Nanobody variants against an LpdD-like protein

The target is an LpdD-like chaperone-like domain-containing protein from Bacillota, or possibly one domain of it. The site is mostly helical and mixes charged side chains with hydrophobic ones.

Target sequence: MITEELYGGYTVSCDIIPMGKDYTLAVYGGDTPHVGSVVMSSARPSLTGEGIGVTSSVLTGLGHKDDVVAKLFAEAVAKRGNCTAVCACGIHIDDIDSAQLETVKQSCEKLLQRVLETIGCGS

The binder is a nanobody, starting from this sequence: QVQLQESGGGLVQPGGSLRLSCAASGFSHIFYYMSWVRQAPGEGREWVSSITAYIGYAWYADSVKGRFTIARDNVKNTLYLLMDSLKSDDTAVYYCAKEDLSLGGHDKVYWGQGTQVTVSS

Predicted starting complex, target first:
């Protein structure tokens, strides 16, 4: 489990479960962690002109931010590991403002950096 | 509307260096990747490198790690690929790509026209 600070004592965390050469990820945090979206991304060793090195399938609930964050992680991990990665994401914070949202964006990318560094050691 | 235009390709000897540029314009979503993707003759496209929107974290395909560097200039809205220690296997058309991570998935990928890199003696 890798954890980044958000603000006001909130955090965002990623659990990484290796499944052979593939990965399952859970990204969650804020005041009410949950499952808002699931993305599965698979690397393509040879592309026919579609996508950027991965193909993704998305299952989403009502949260726009959760599907974007799930894509952020699943696609990056699939590219890094040349593998299949699944990410379930649920981050919720009531009454988030624009400055707080900016912090969430940066912290999600910092969390992703640490996840990719961890996977890079194990690939 | 997102528009991408690559430049900087050319003919270079093995062991040589090139810098590719990609001028980007248009609307950006909350999260996106900027990427380089290449296509050798008769082959499919191969992902080369990506960089994140906000903190600029970069990662690379194993085939280019240690030799290539992706970078961006947010003021000029320009993506770069610095290629060192070039090999004949690096011969390809190099595409700049922007992957907008919004609802709708991978069908929101924007591509440039490509720039040719040829590594031969």
């Amino acid at each position: 489990m890798i954890t980044e600070e958000l603000y006001g004592g909130y955090t965002v965390s990623c659990d990484i479960i290796p499944m052979g050469k593939d990965y399952t990820l859970a990204v969650y945090g804020g005041d009410t962690p949950h499952v808002g979206s699931v993305v599965m991304s698979s690397a393509r060793p040879s592309l026919t002109g579609e996508g950027i090195g991965v193909t993704s399938s998305v299952l989403t609930g009502l949260g726009h931010k959760d599907d974007v964050v799930a894509k952020l992680f699943a696609e990056a991990v699939a590219k890094r590991g040349n593998c299949t990665a699944v990410c379930a994401c649920g981050i919720h914070i009531d009454d988030i403002d624009s400055a707080q949202l900016e912090t969430v964006k940066q912290s999600c990318e910092k969390l992703l950096q640490r996840v990719l560094e961890t996977i890079g050691c194990g690939s | 509307q997102v528009q991408l235009q690559e430049s900087g390709g050319g003919l270079v000897q093995p062991g040589g260096s090139l810098r590719l540029s990609c001028a980007a314009s248009g609307f950006s979503h909350i999260f996106y990747y900027m990427s380089w993707v290449r296509q050798a003759p008769g082959e499919g496209r191969e992902w080369v490198s990506s960089i994140t929107a906000y903190i600029g974290y970069a990662w690379y395909a194993d085939s280019v790690k240690g030799r290539f560097t992706i970078a961006r200039d947010n003021v000029k809205n320009t993506l770069y690929l610095l290629m060192d220690s070039l090999k004949s296997d690096d011969t390809a058309v190099y595409y700049c790509a922007k992957e907008d991570l919004s609802l709708g998935g991978h069908d929101k990928v924007y591509w440039g026209q490509g720039t040719q890199v040829t590594v031969s003696s």

Target and binder are modeled together, so every structure and outcome here is a prediction rather than a measurement. Numbering runs sequentially along each chain, without an antibody scheme. Each mutant is made from, and compared with, the best design so far, called the reference.

What happens with I30E, which trades a hydrophobic residue in the binder's CDR1 for an acid?

Result: The calculation favors it, and it becomes the reference. Ile30 rests against target Lys105, whereas Glu30 has no steady partner in this model. Elsewhere, binder Tyr54 gains a hydrogen bond to Lys105, the backbone of binder Leu103 gains one to target Lys71, and binder Ser35 leaves target Ile52. The benefit may therefore be indirect.

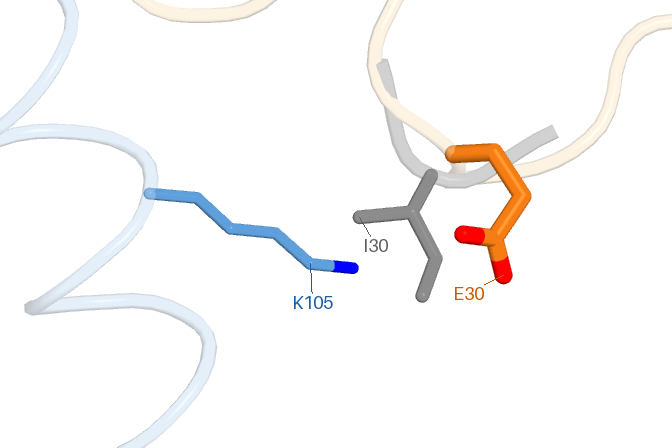
I30E beside target Lys105, with the old side chain gray, the new one orange and the target blue. Only one of the repeated predictions is pictured each time, with dashes for its possible hydrogen bonds; a bond that most other predictions lack is treated as absent in the text.

How does Y33K fare, with a flexible, positive chain replacing a CDR1 ring?

Result: It is strongly disfavored. Tyr33 lies against target Leu72 and hydrogen-bonds to its backbone, while the lysine mutant cannot be placed reliably on the target. Lysine probably cannot reproduce that pairing of flat surface and well-aimed hydroxyl.

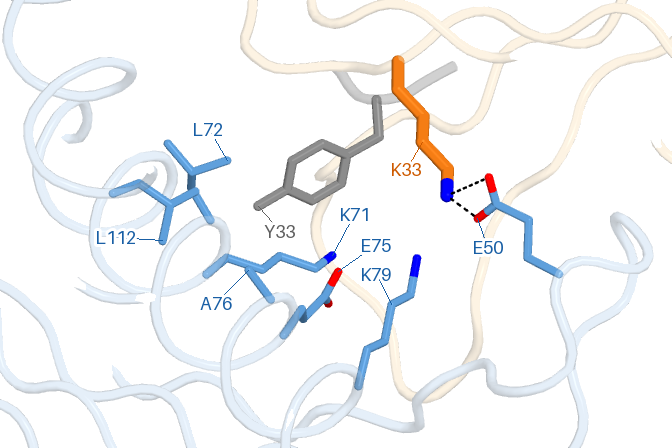
Y33K with target residues including Leu72, Glu75 and Lys79.

What about T52R, a long, basic side chain for a short, polar one in CDR2?

Result: The calculation strongly disfavors this mutant. Thr52 touches target Glu109 and hydrogen-bonds to it. Arginine could in principle pair with glutamate, but no dependable complex emerges, suggesting that there is too little room for it.

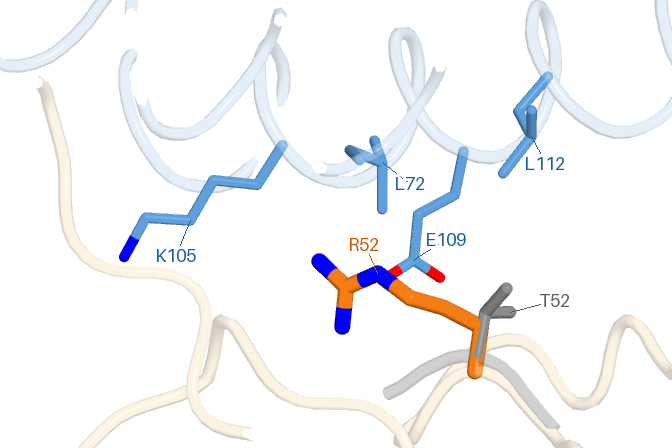
T52R overlaid on the reference pose, with target Leu72, Lys105, Glu109 and Leu112.

Does an acid in CDR2, Y54D, help or hurt?

Result: This swap is disfavored. Asp54 keeps the tyrosine's contacts with target Lys105, Gln106 and Glu109, but loses the hydrogen bond to Lys105 and brings negative charge near target Glu102 and Glu109. Repulsion is a likely cost. The bond from binder Leu103 to target Lys71 also disappears.

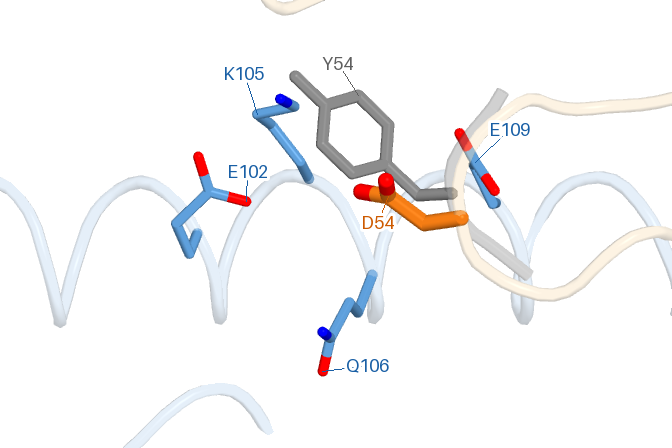
Y54D with target Glu102, Lys105, Gln106 and Glu109.

And if that position takes histidine, Y54H?

Result: Favored by the calculation, Y54H joins I30E in the reference. His54 also gives up the hydrogen bond to target Lys105, yet keeps the packing and the backbone bond to target Glu109 without adding negative charge. Binder Phe31 gains contact with target Cys108, and binder Asp107 forms a salt bridge with target Lys71. The smaller ring may let the interface settle more comfortably.

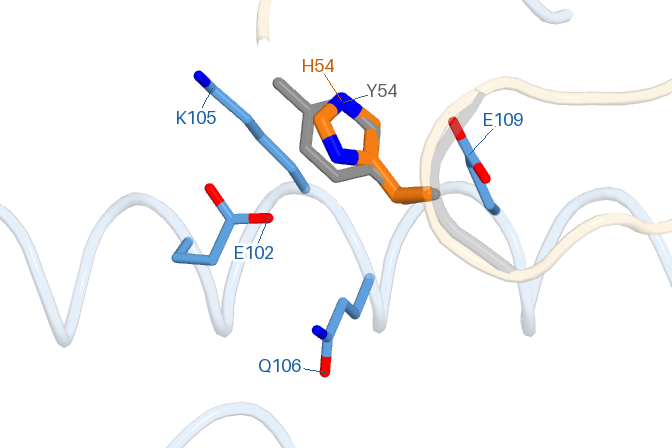
Y54H among target Glu102, Lys105, Gln106 and Glu109.

What does a full positive charge do there, in H54R?

Result: The calculation is about indifferent, so histidine stays. Arg54 keeps the existing contacts and adds salt bridges to target Glu102 and Glu109, while binder Glu30 pairs with target Lys105. But the arginine also sits near that positive lysine, which may offset the gains.

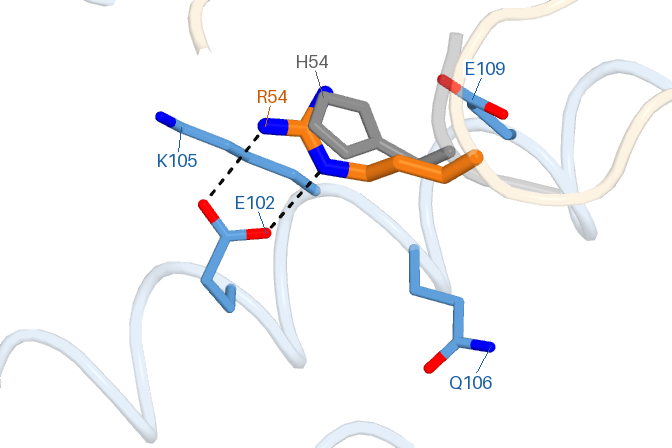
H54R with target Glu102, Lys105, Gln106 and Glu109.

Back in CDR1, what comes of adding a hydroxyl with F31Y?

Result: The mutant is heavily disfavored. Phe31 nestles among target Val68, Leu72, Lys105, Cys108 and Glu109, and with tyrosine the model finds no convincing arrangement. This partly hydrophobic niche may offer the hydroxyl neither space nor a partner.

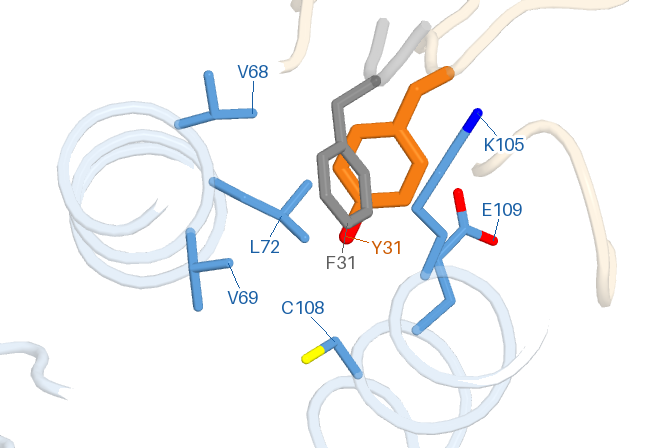
F31Y with target residues including Val68, Leu72, Lys105 and Cys108.

How does arginine do in place of the CDR1 tyrosine, Y33R?

Result: The calculation disfavors it by a wide margin and yields no trustworthy complex. Both basic replacements now fare poorly, which supports the inference that the tyrosine's fit against target Leu72 matters more than positive charge.

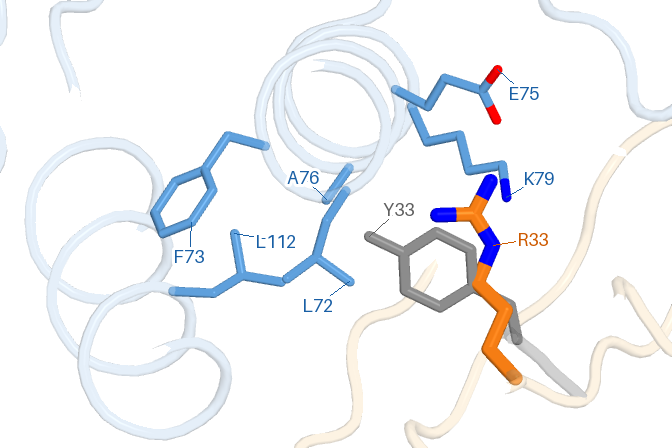
Y33R overlaid on the reference pose, with target residues including Leu72, Glu75 and Lys79.

Moving to CDR3, what if S102G removes a side chain?

Result: It is disfavored. Serine and glycine both only graze target Val68, so the contacts do not explain the outcome. A more flexible loop is one possibility.

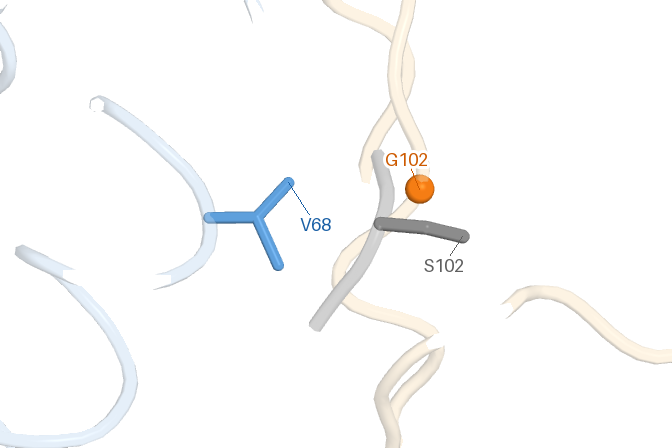
S102G near target Val68.

How does F31H fare, putting a smaller, polar ring in CDR1?

Result: Histidine is strongly disfavored here. It still meets target Val68 and Lys105 but loses Leu72, Cys108 and Glu109. Binder Tyr33 trades its hydrogen bond to the Leu72 backbone for one to target Glu75, binder Leu101 leaves Leu72, and binder His29 loses its backbone bond to Lys105. Together with F31Y, this suggests that the position prefers a nonpolar ring.

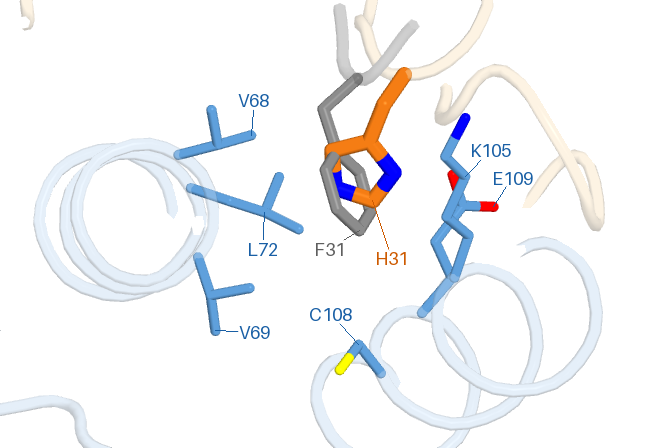
F31H with target residues including Val68, Leu72, Lys105 and Cys108.

What follows when S50Y places a large ring at the start of CDR2?

Result: The calculation disfavors it. Ser50 scarcely reaches target Lys79, whereas Tyr50 presses against both Lys79 and target Ile52. However, binder Trp47 loses Lys79, and binder Arg45 loses its packing and hydrogen bond with target Gly49. The ring seems to win its contacts at the framework's expense.

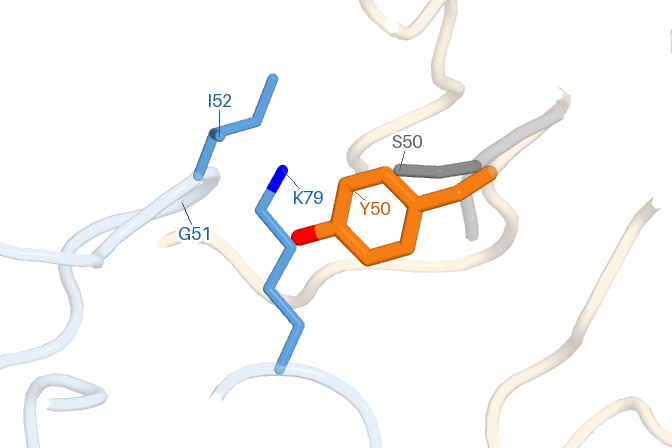
S50Y with target Gly51, Ile52 and Lys79.

What about two swaps together, H29N/A53H, in CDR1 and CDR2?

Result: The pair is favored, and both enter the reference. Asn29 lacks the backbone bond that His29 makes to target Lys105, while His53 keeps the alanine's backbone bond to target Glu109. Binder Tyr33 gains hydrogen bonds to target Glu75 and Lys79, and binder His54 gains one to Glu109, although binder Phe31 loses target Leu72, Cys108 and Glu109. The new polar bonds may outweigh the losses, but neither swap can be credited alone.

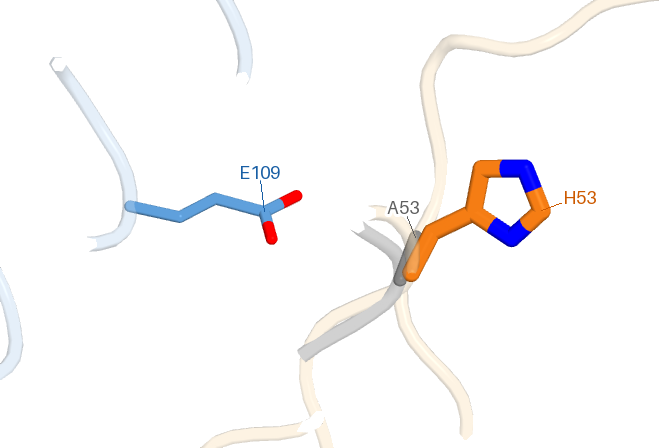
A53H beside target Glu109.

What happens when L101I exchanges a CDR3 leucine for its isomer?

Result: It is sharply disfavored. Leu101 touches target Val68, Lys71 and Leu72. Isoleucine misses Lys71, though binder Phe31 regains Leu72. With size and hydrophobicity nearly unchanged, branching closer to the backbone is the probable cause.

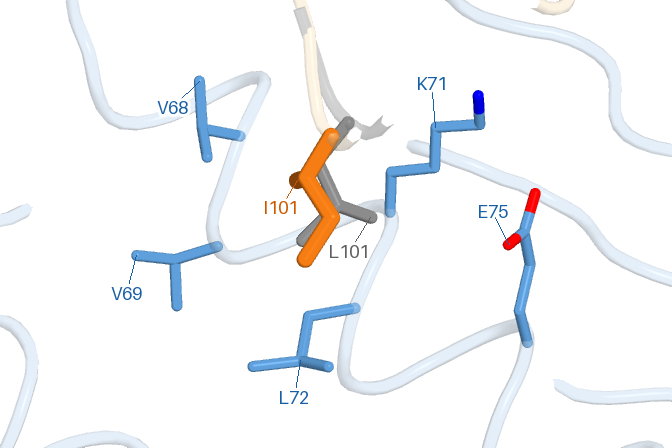
L101I with target residues including Val68, Lys71 and Leu72.

How does T52S do, keeping a CDR2 hydroxyl while dropping a methyl group?

Result: The calculation strongly disfavors it and cannot settle on a reliable complex. Serine could in principle keep the threonine's hydrogen bond to target Glu109, so the methyl may supply packing or orient the hydroxyl. With arginine also disfavored, the position appears to need a close fit.

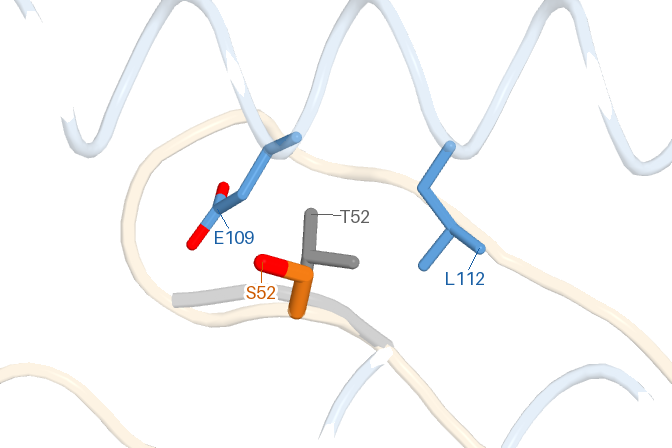
T52S overlaid on the reference pose, with target Glu109 and Leu112.

What does Y57Q bring, with an amide replacing a CDR2 ring?

Result: This mutant is strongly disfavored. Tyr57 lies across target Gln113 and Leu116, while the glutamine version has no credible placement. A broad ring probably covers this stretch of helix as a slender polar chain cannot.

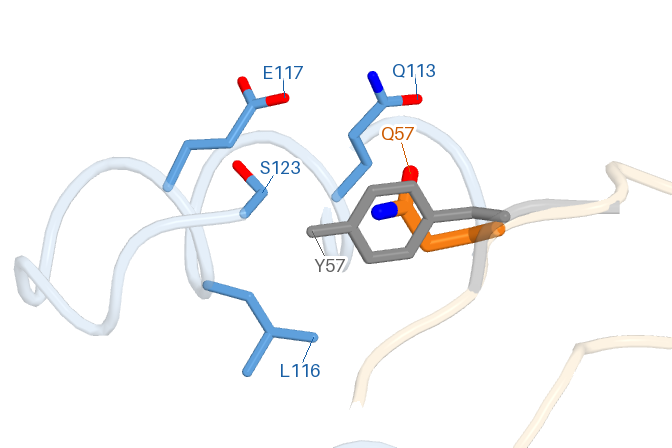
Y57Q with target residues including Gln113, Leu116 and Glu117.

The best design overall is H29N/I30E/A53H/Y54H, which the calculation strongly favors over the start, with a confidently predicted interface.

Its sequence: QVQLQESGGGLVQPGGSLRLSCAASGFSNEFYYMSWVRQAPGEGREWVSSITHHIGYAWYADSVKGRFTIARDNVKNTLYLLMDSLKSDDTAVYYCAKEDLSLGGHDKVYWGQGTQVTVSS

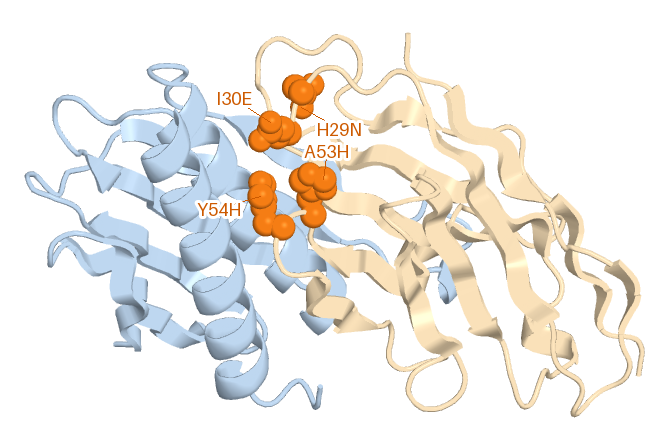
The final complex, with the target pale blue, the binder pale orange and the side chains that differ from the start as orange spheres.

So what does this target want from a binder? The predictions favor a CDR2 gathered around target Glu109, with threonine at binder position 52 and backbone hydrogen bonds from positions 53 to 55. Position 54 does best with histidine or arginine. Binder Tyr57 and Trp59 lay aromatic rings against target Leu116, though only the tyrosine is tested.

Along the target helix from Val68 to Lys79, the predictions favor a nonpolar phenylalanine at binder position 31, a tyrosine that both packs and hydrogen-bonds at 33, and leucine's particular shape at 101. They also favor binder Glu30, which pairs with target Lys105 in the final model, and binder Asn29 and His53 taken together.

On the binder, they disfavor an acid at 54, basic chains at 33, polar rings at 31, a bulky ring at 50 and glycine at 102. Even conservative swaps at 31, 52 and 101 carry a large predicted cost, so chemical resemblance alone is a poor guide at those positions.